Mutating a minibinder against orotidine 5'-phosphate decarboxylase

The surface covered by the binder takes in the first and last strands of the target sequence, along with nearby loops and helices. The target is an orotidine 5'-phosphate decarboxylase (HUMPS family) from an uncultured Campylobacter species, possibly one domain of it, and the binder has 91 residues. Every structure and outcome here is computed, and none comes from an assay.

Target sequence: MKLCVALDLGSKQQCLQLAERLADFSDKIWLKVGLRAYLRDGAGFIEELKKLGNFKIFLDLKLYDIPNTMADAAEEIAKLGVDMINV

Starting binder: SSPKEELKRRLKGAKAIKEKLGMPVIDEDFRYEDDDGKKKFPVPPSKNSILIATIRFDKNGKPIPEDLELIPIADPNDIDPESGEYYLLLN

Co-folded model of the target and the binder:
Amino acid sequence: MKLCVALDLGSKQQCLQLAERLADFSDKIWLKVGLRAYLRDGAGFIEELKKLGNFKIFLDLKLYDIPNTMADAAEEIAKLGVDMINV
Amino acid sequence: SSPKEELKRRLKGAKAIKEKLGMPVIDEDFRYEDDDGKKKFPVPPSKNSILIATIRFDKNGKPIPEDLELIPIADPNDIDPESGEYYLLLN
């Protein structure tokens, strides 16, 4: 079983503070970034999370579109260095 | 659109993603079976299946155990037959 912490607090700062409190355990923890957090804070938030530790990142956007559009979006998402996505 | 048609579209999208990213492609089209009495998951869970336990915290940094969400992922390269979502492990 893998522990995942949802980063769905009201601001990037609150989410970063929570992740920072978990940094000593980052090699054992996944962080889930959903649509709200990603639309609000974007790729920069992902980069800051990666700097805080060795977290695995689940970008939970639930991509659903025509296959070519999904593939193009996933290509851009792969550049973020996240560890899991869903469709 | 029916739940089966939505699942087929997700599987086609997941296949297109894997091809774009150079990932191994699961067998052609769908491992999903119809629900006409042979109700089968598309692929049996692999030995590497994982359970994602998602916990939420409040703004004061306290866990909210009542909101615990359990997400069973059979294999990062397989479909989750219960939810219809497809999970792709990128790294």
């Amino acid at each position: 079983m893998k522990l995942c912490v949802a980063l769905d607090l009201g601001s990037k700062q609150q989410c970063l503070q929570l992740a920072e409190r978990l940094a000593d355990f980052s090699d054992k923890i996944w962080l889930k970034v959903g649509l709200r957090a990603y639309l609000r804070d974007g790729a920069g938030f992902i980069e800051e999370l990666k700097k805080l530790g060795n977290f695995k990142i689940f970008l939970d956007l639930k991509l659903y579109d025509i296959p070519n559009t999904m593939a193009d979006a996933a290509e851009e998402i792969a550049k973020l260095g996240v560890d899991m996505i869903n469709v | 659109s029916s739940p089966k048609e939505e699942l087929k579209r997700r599987l086609k999208g997941a296949k297109a993603i894997k091809e774009k990213l150079g990932m191994p492609v699961i067998d052609e089209d769908f491992r999903y079976e119809d629900d006409d009495g042979k109700k089968k998951f598309p692929v049996p869970p692999s030995k590497n299946s994982i359970l994602i336990a998602t916990i939420r915290f409040d703004k004061n940094g306290k866990p909210i155990p009542e909101d615990l969400e359990l997400i069973p992922i059979a294999d990062p390269n397989d479909i989750d037959p219960e939810s219809g979502e497809y999970y792709l492990l990128l790294n």

All mutations are in the binder. Each candidate is built from and compared with the incumbent, the best design so far.

Candidate 1. What follows from P3A in the first helix and M23F in a loop? Result: Computed binding goes down. Neither original residue touches the target consistently, so lost contacts do not explain why the mutant cannot be placed with confidence. The starting design remains the incumbent.

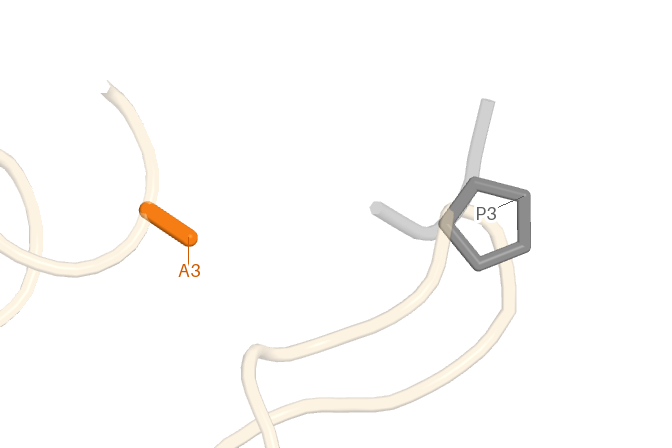
P3A overlaid on the earlier pose, with no target residue near enough to draw; close-ups show old side chains gray, new ones orange and target residues blue. These views use one predicted model apiece and draw its polar contacts as dashes; the description keeps to bonds found in a majority of the models.

Candidate 2. How does the binder fare with R9E in the helix, K38D in a loop and L88A in the third strand? Result: The modelled interaction gets weaker, and the set is dropped. Binder R9 normally rests against target Y64, L88 pairs with and leans on target I85, and K38 has no lasting contact. The new pose is uncertain; either charge reversal or the smaller strand side chain could be responsible.

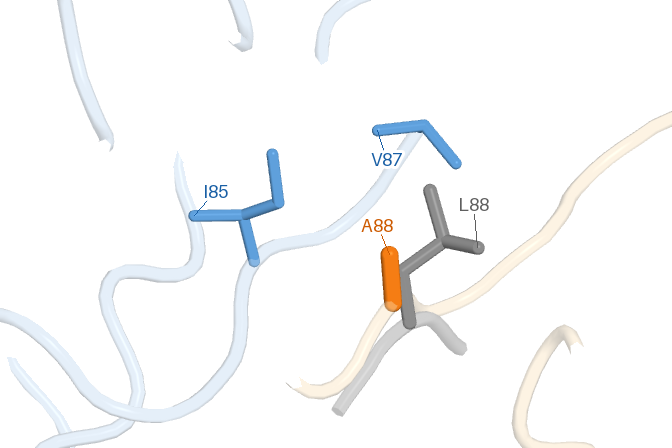
L88A beside target I85 and V87.

Candidate 3. What do I17V in the helix and N91R at the chain's end do? Result: They are predicted to be tolerated, with no clear gain, and are not kept. Binder V17 still meets target M70 and A74. R91 trades hydrogen bonds with target V82 and D83 for a salt bridge to D83 and a hydrogen bond to the G81 backbone. It also approaches the like charge of target K50, which may offset any benefit.

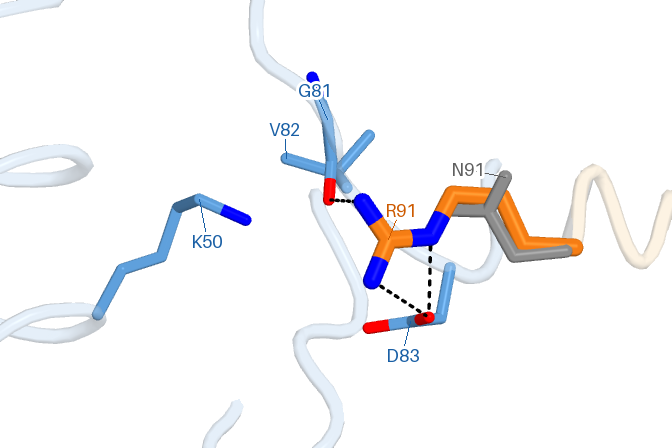
N91R among target K50, G81, V82 and D83.

Candidate 4. What about I52E in the first strand, K59L in a loop and L88Y in the third strand? Result: This candidate scores below the incumbent. Binder I52 had lain against target C4 and L88 against I85, while K59 only grazed L9 and Q14. No reliable pose emerges, perhaps because a charge and a hydroxyl now occupy sites of nonpolar contact.

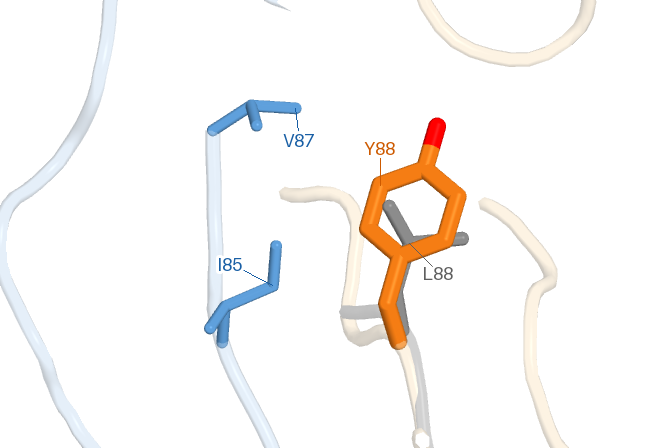
L88Y next to target I85 and V87.

Candidate 5. How do the loop mutations R56K and K62N combine with L88A? Result: The trio is predicted to weaken binding and is discarded. Lysine retains the charge that binder R56 uses to bridge to target D8, and binder K62 has no regular partner. That casts suspicion on L88A, which offers target I85 less surface, but it is not isolated and the pose is unresolved.

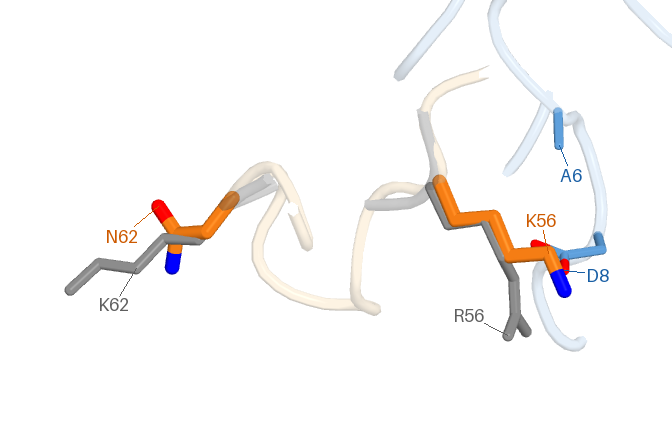
R56K and K62N, with target A6 and D8.

Candidate 6. What happens when R9E and R10W in the helix join L89W in the third strand? Result: Computed binding falls, so the incumbent stays. Both binder arginines had touched target Y64, R10 also reached V87, and L89 sat against target W30. Bulky tryptophans might crowd these sites, though the model finds no dependable placement to check.

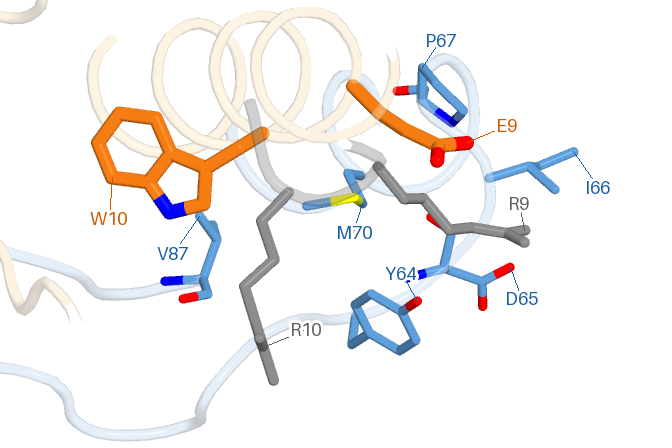
R10W and R9E overlaid on the earlier pose, near target Y64, D65, I66, P67, M70 and V87.

Candidate 7. How does the binder respond to L21I in the helix and I55S just past the first strand? Result: The pair is predicted to be damaging and is set aside. In the incumbent, binder L21 touches target E75, while I55 contacts target V5 and forms backbone hydrogen bonds with C4 and A6. Serine offers little nonpolar surface, one possible reason the pose becomes doubtful.

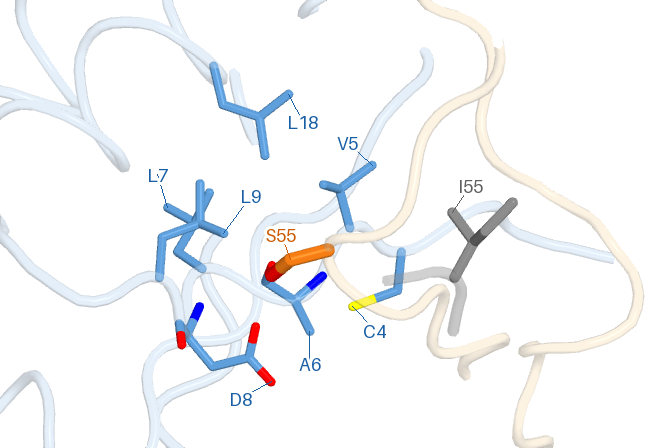
I55S overlaid on the earlier pose, beside target residues C4 to L9 and L18.

Candidate 8. What is the effect of three loop mutations, T54S, R56E and L90T? Result: The modelled interaction weakens, and none is kept. Binder T54 had contacted target C4, R56 had bridged to D8, and L90 had nestled against D83 and I85. The new arrangement is uncertain, but glutamate would be expected to repel target D8, and the other changes trim nonpolar surface.

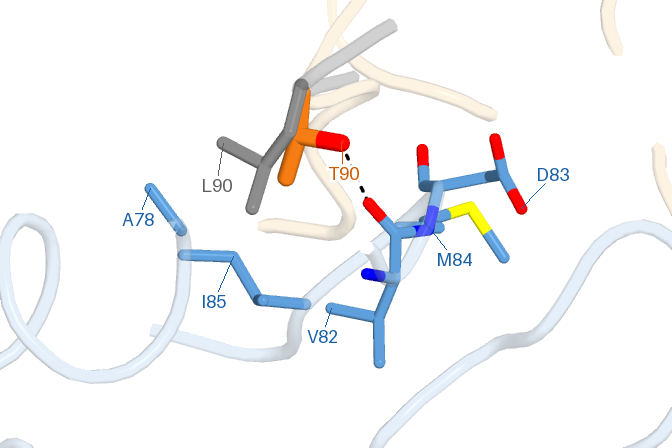
L90T with target A78, V82, D83, M84 and I85.

Candidate 9. What comes of S46T and P76A in loops, together with L88F? Result: They are predicted to strengthen binding, and all three enter the new incumbent. Binder F88 preserves the backbone pairing and side-chain contact with target I85 and extends to V87. Positions 46 and 76 have no persistent target contact before or after, so the larger hydrophobic ring is the likeliest cause, though it is not tested alone. Elsewhere, binder I55 moves its contact from target V5 to L3, and I17 gains target A71.

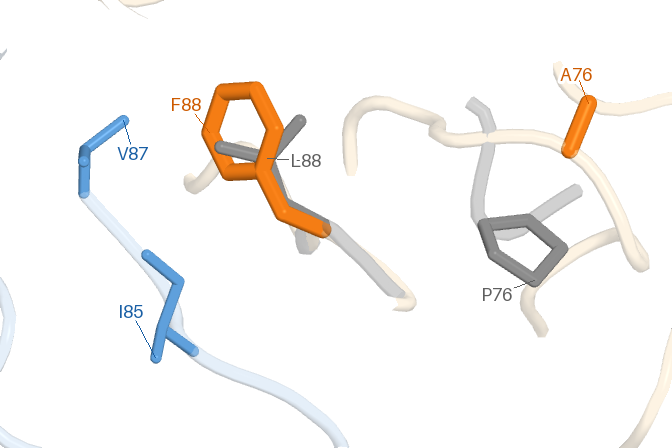
L88F and P76A, with target I85 and V87.

Candidate 10. How do E85Y, just before the third strand, and F88Y perform? Result: This candidate scores far below the incumbent and has no trustworthy pose. Binder E85 had touched target K62 and hydrogen-bonded to N86, and tyrosine removes its charge. At position 88, the added hydroxyl may sit poorly beside nonpolar target I85 and V87, in keeping with candidate 4.

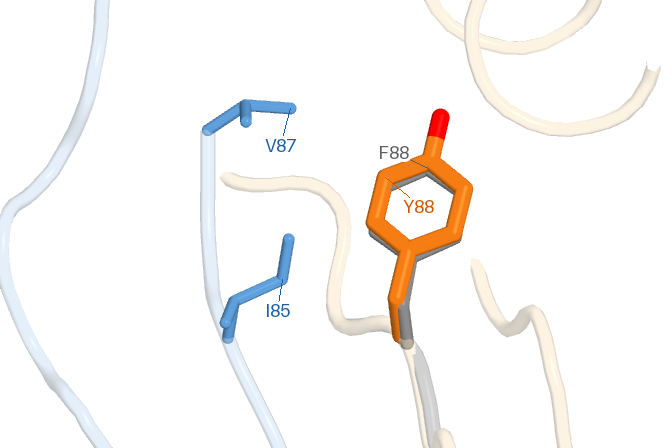
F88Y beside target I85 and V87.

Candidate 11. What do R10Q in the helix and K59I and L90M in loops bring? Result: Computed binding drops sharply, leaving the incumbent in place. Binder R10 had rested on target Y64 and V87, L90 had met D83 and I85, and K59 had only brushed the target. With the new pose unsettled, these contacts do not reveal which mutation matters.

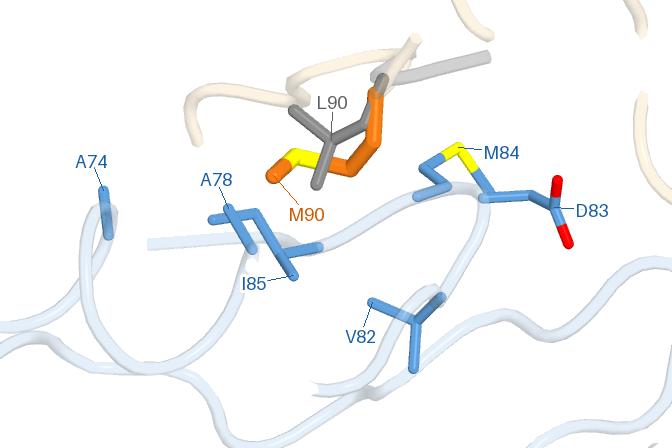
L90M among target A74, A78, V82, D83, M84 and I85.

Candidate 12. What if I52Q and T54Y are made along the first strand and its adjoining loop? Result: The modelled interaction gets much weaker, and both are discarded. In the incumbent, binder I52 lies against target M84, and T54 against C4 and K32. A polar amide and a large ring may fit these spots badly, although the mutant's position cannot be established.

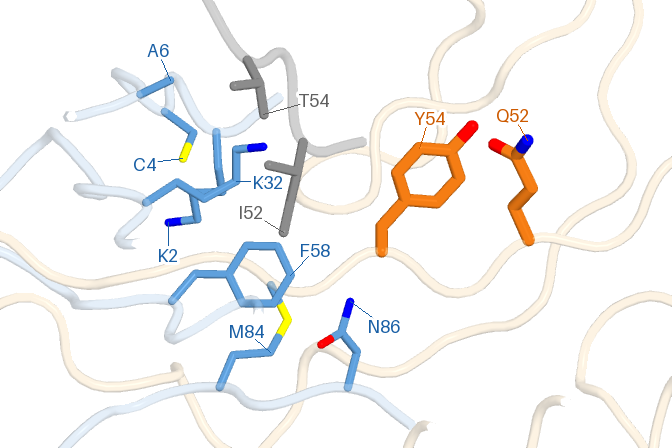
T54Y and I52Q overlaid on the earlier pose, near target K2, C4, A6, K32, F58, M84 and N86.

Candidate 13. How does the combination of I55W, E85T and F88W fare? Result: It is predicted to be severely damaging and is not kept. Binder I55 and F88 both pair with target strands, their side chains meeting target L3 and I85/V87 respectively. Tryptophan may be too large at either site, and threonine removes the acid beside target K62. No convincing pose is available to separate these effects.

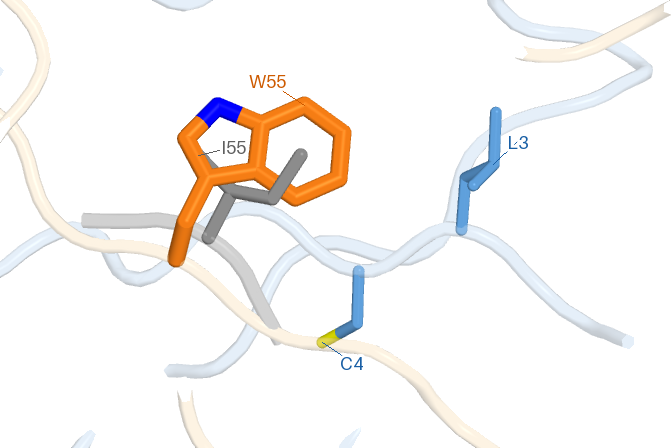
I55W next to target L3 and C4.

Candidate 14. What follows from pairing R9E with L21V, both in the helix? Result: Computed binding goes down steeply, and the incumbent stands. Binder R9 had contacted target Y64, D65 and P67, so glutamate there might be repelled by D65. Valine shortens the side chain that reached target E75. Both explanations are tentative, since the pose is unreliable.

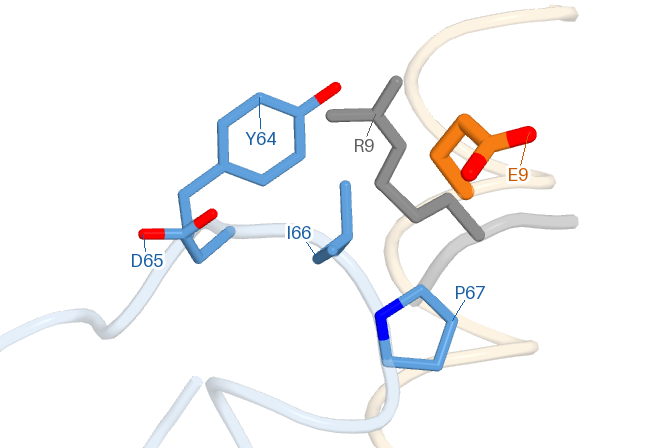
R9E facing target Y64, D65, I66 and P67.

Candidate 15. What about E6L, R9Y and L21V, all in that helix? Result: The set scores below the incumbent and is dropped. Binder E6 and R9 had both touched target Y64, and L21 had touched E75. The model again cannot settle on a placement, this time without an acid at position 9. The shared L21V is a suspect, but an unproven one.

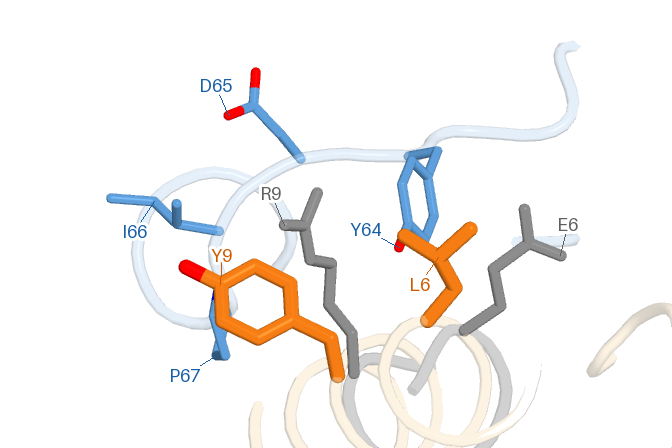
R9Y and E6L near target Y64, D65, I66 and P67.

Candidate 16. What happens with R10N in the helix and I55P past the first strand? Result: Computed binding rises greatly, and both mutations pass into the new incumbent. The pose shifts. Binder position 10 leaves target Y64 and V87 for M1 and L3, while binder E6 and L7 also gain M1. P55 contacts target V5 and L18, giving up the backbone hydrogen bonds of I55 to C4 and A6, which binder A53 now makes. Proline has no backbone NH to donate, so it may encourage this new strand alignment, but neither mutation is tested alone.

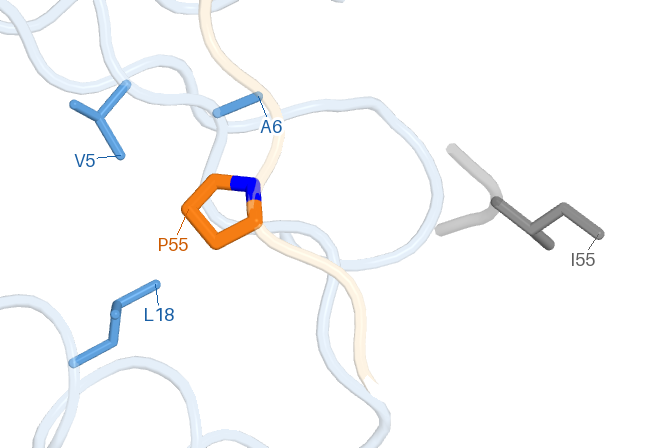
I55P with target V5, A6 and L18, the old binder overlaid on the new pose.

Candidate 17. What do P3E in the helix, Y87A in the third strand and L90F just beyond it achieve? Result: Computed binding is about unchanged, so they are not adopted. Binder position 3 skims target M1 either way. A87 keeps target M84 but loses F58 and N86. F90 retains its backbone pairing with target D83 and spreads onto I77, A78, V82, M84 and I85, so gain and loss may cancel.

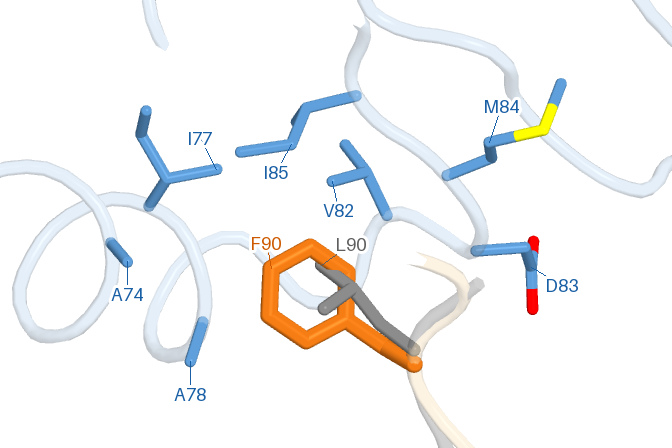
L90F among target A74, I77, A78, V82, D83, M84 and I85.

The best design overall is candidate 16, carrying R10N, S46T, I55P, P76A and L88F. Its modelled interface is confident, and it is predicted to bind far more strongly than the start.

Final binder: SSPKEELKRNLKGAKAIKEKLGMPVIDEDFRYEDDDGKKKFPVPPTKNSILIATPRFDKNGKPIPEDLELIPIADANDIDPESGEYYFLLN

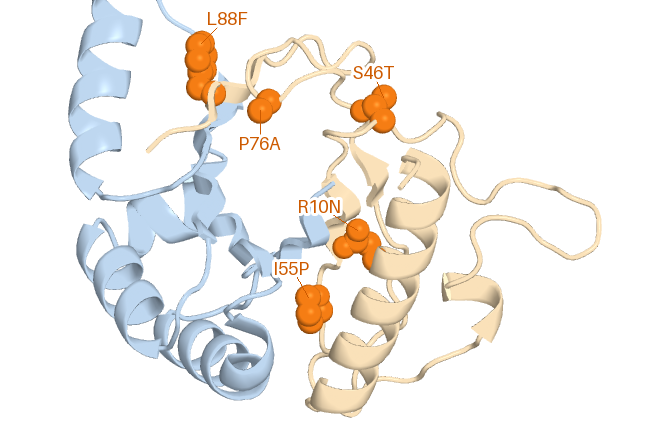
The whole final complex, with the target pale blue, the binder pale orange and side chains that differ from the start as orange spheres.

The predictions favor a binder that pairs its backbone with both end strands of the target. Binder S49, L51 and A53 run along target K2, C4 and A6, while Y86, F88 and L90 run along V87, I85 and D83. Hydrophobic side chains cover much of the surrounding surface: F88 against target I85 and V87, L89 against W30, and P55 against V5 and L18. On the helix, the favored pose puts N10 beside target M1 and L3, I17 against L3, V5, L22, F25 and I29, and L21 against L18, R21 and L22. Salt bridges join binder K20, R56 and E85 to target D24, D8 and K62.

The predictions disfavor combinations with alanine, tyrosine or tryptophan at binder position 88, polar residues at 52, serine or tryptophan at 55, an acid at 9 or 56, or a beta-branched residue at 21. These cautions are provisional, because each mutation came with others and was tried before the pose shifted.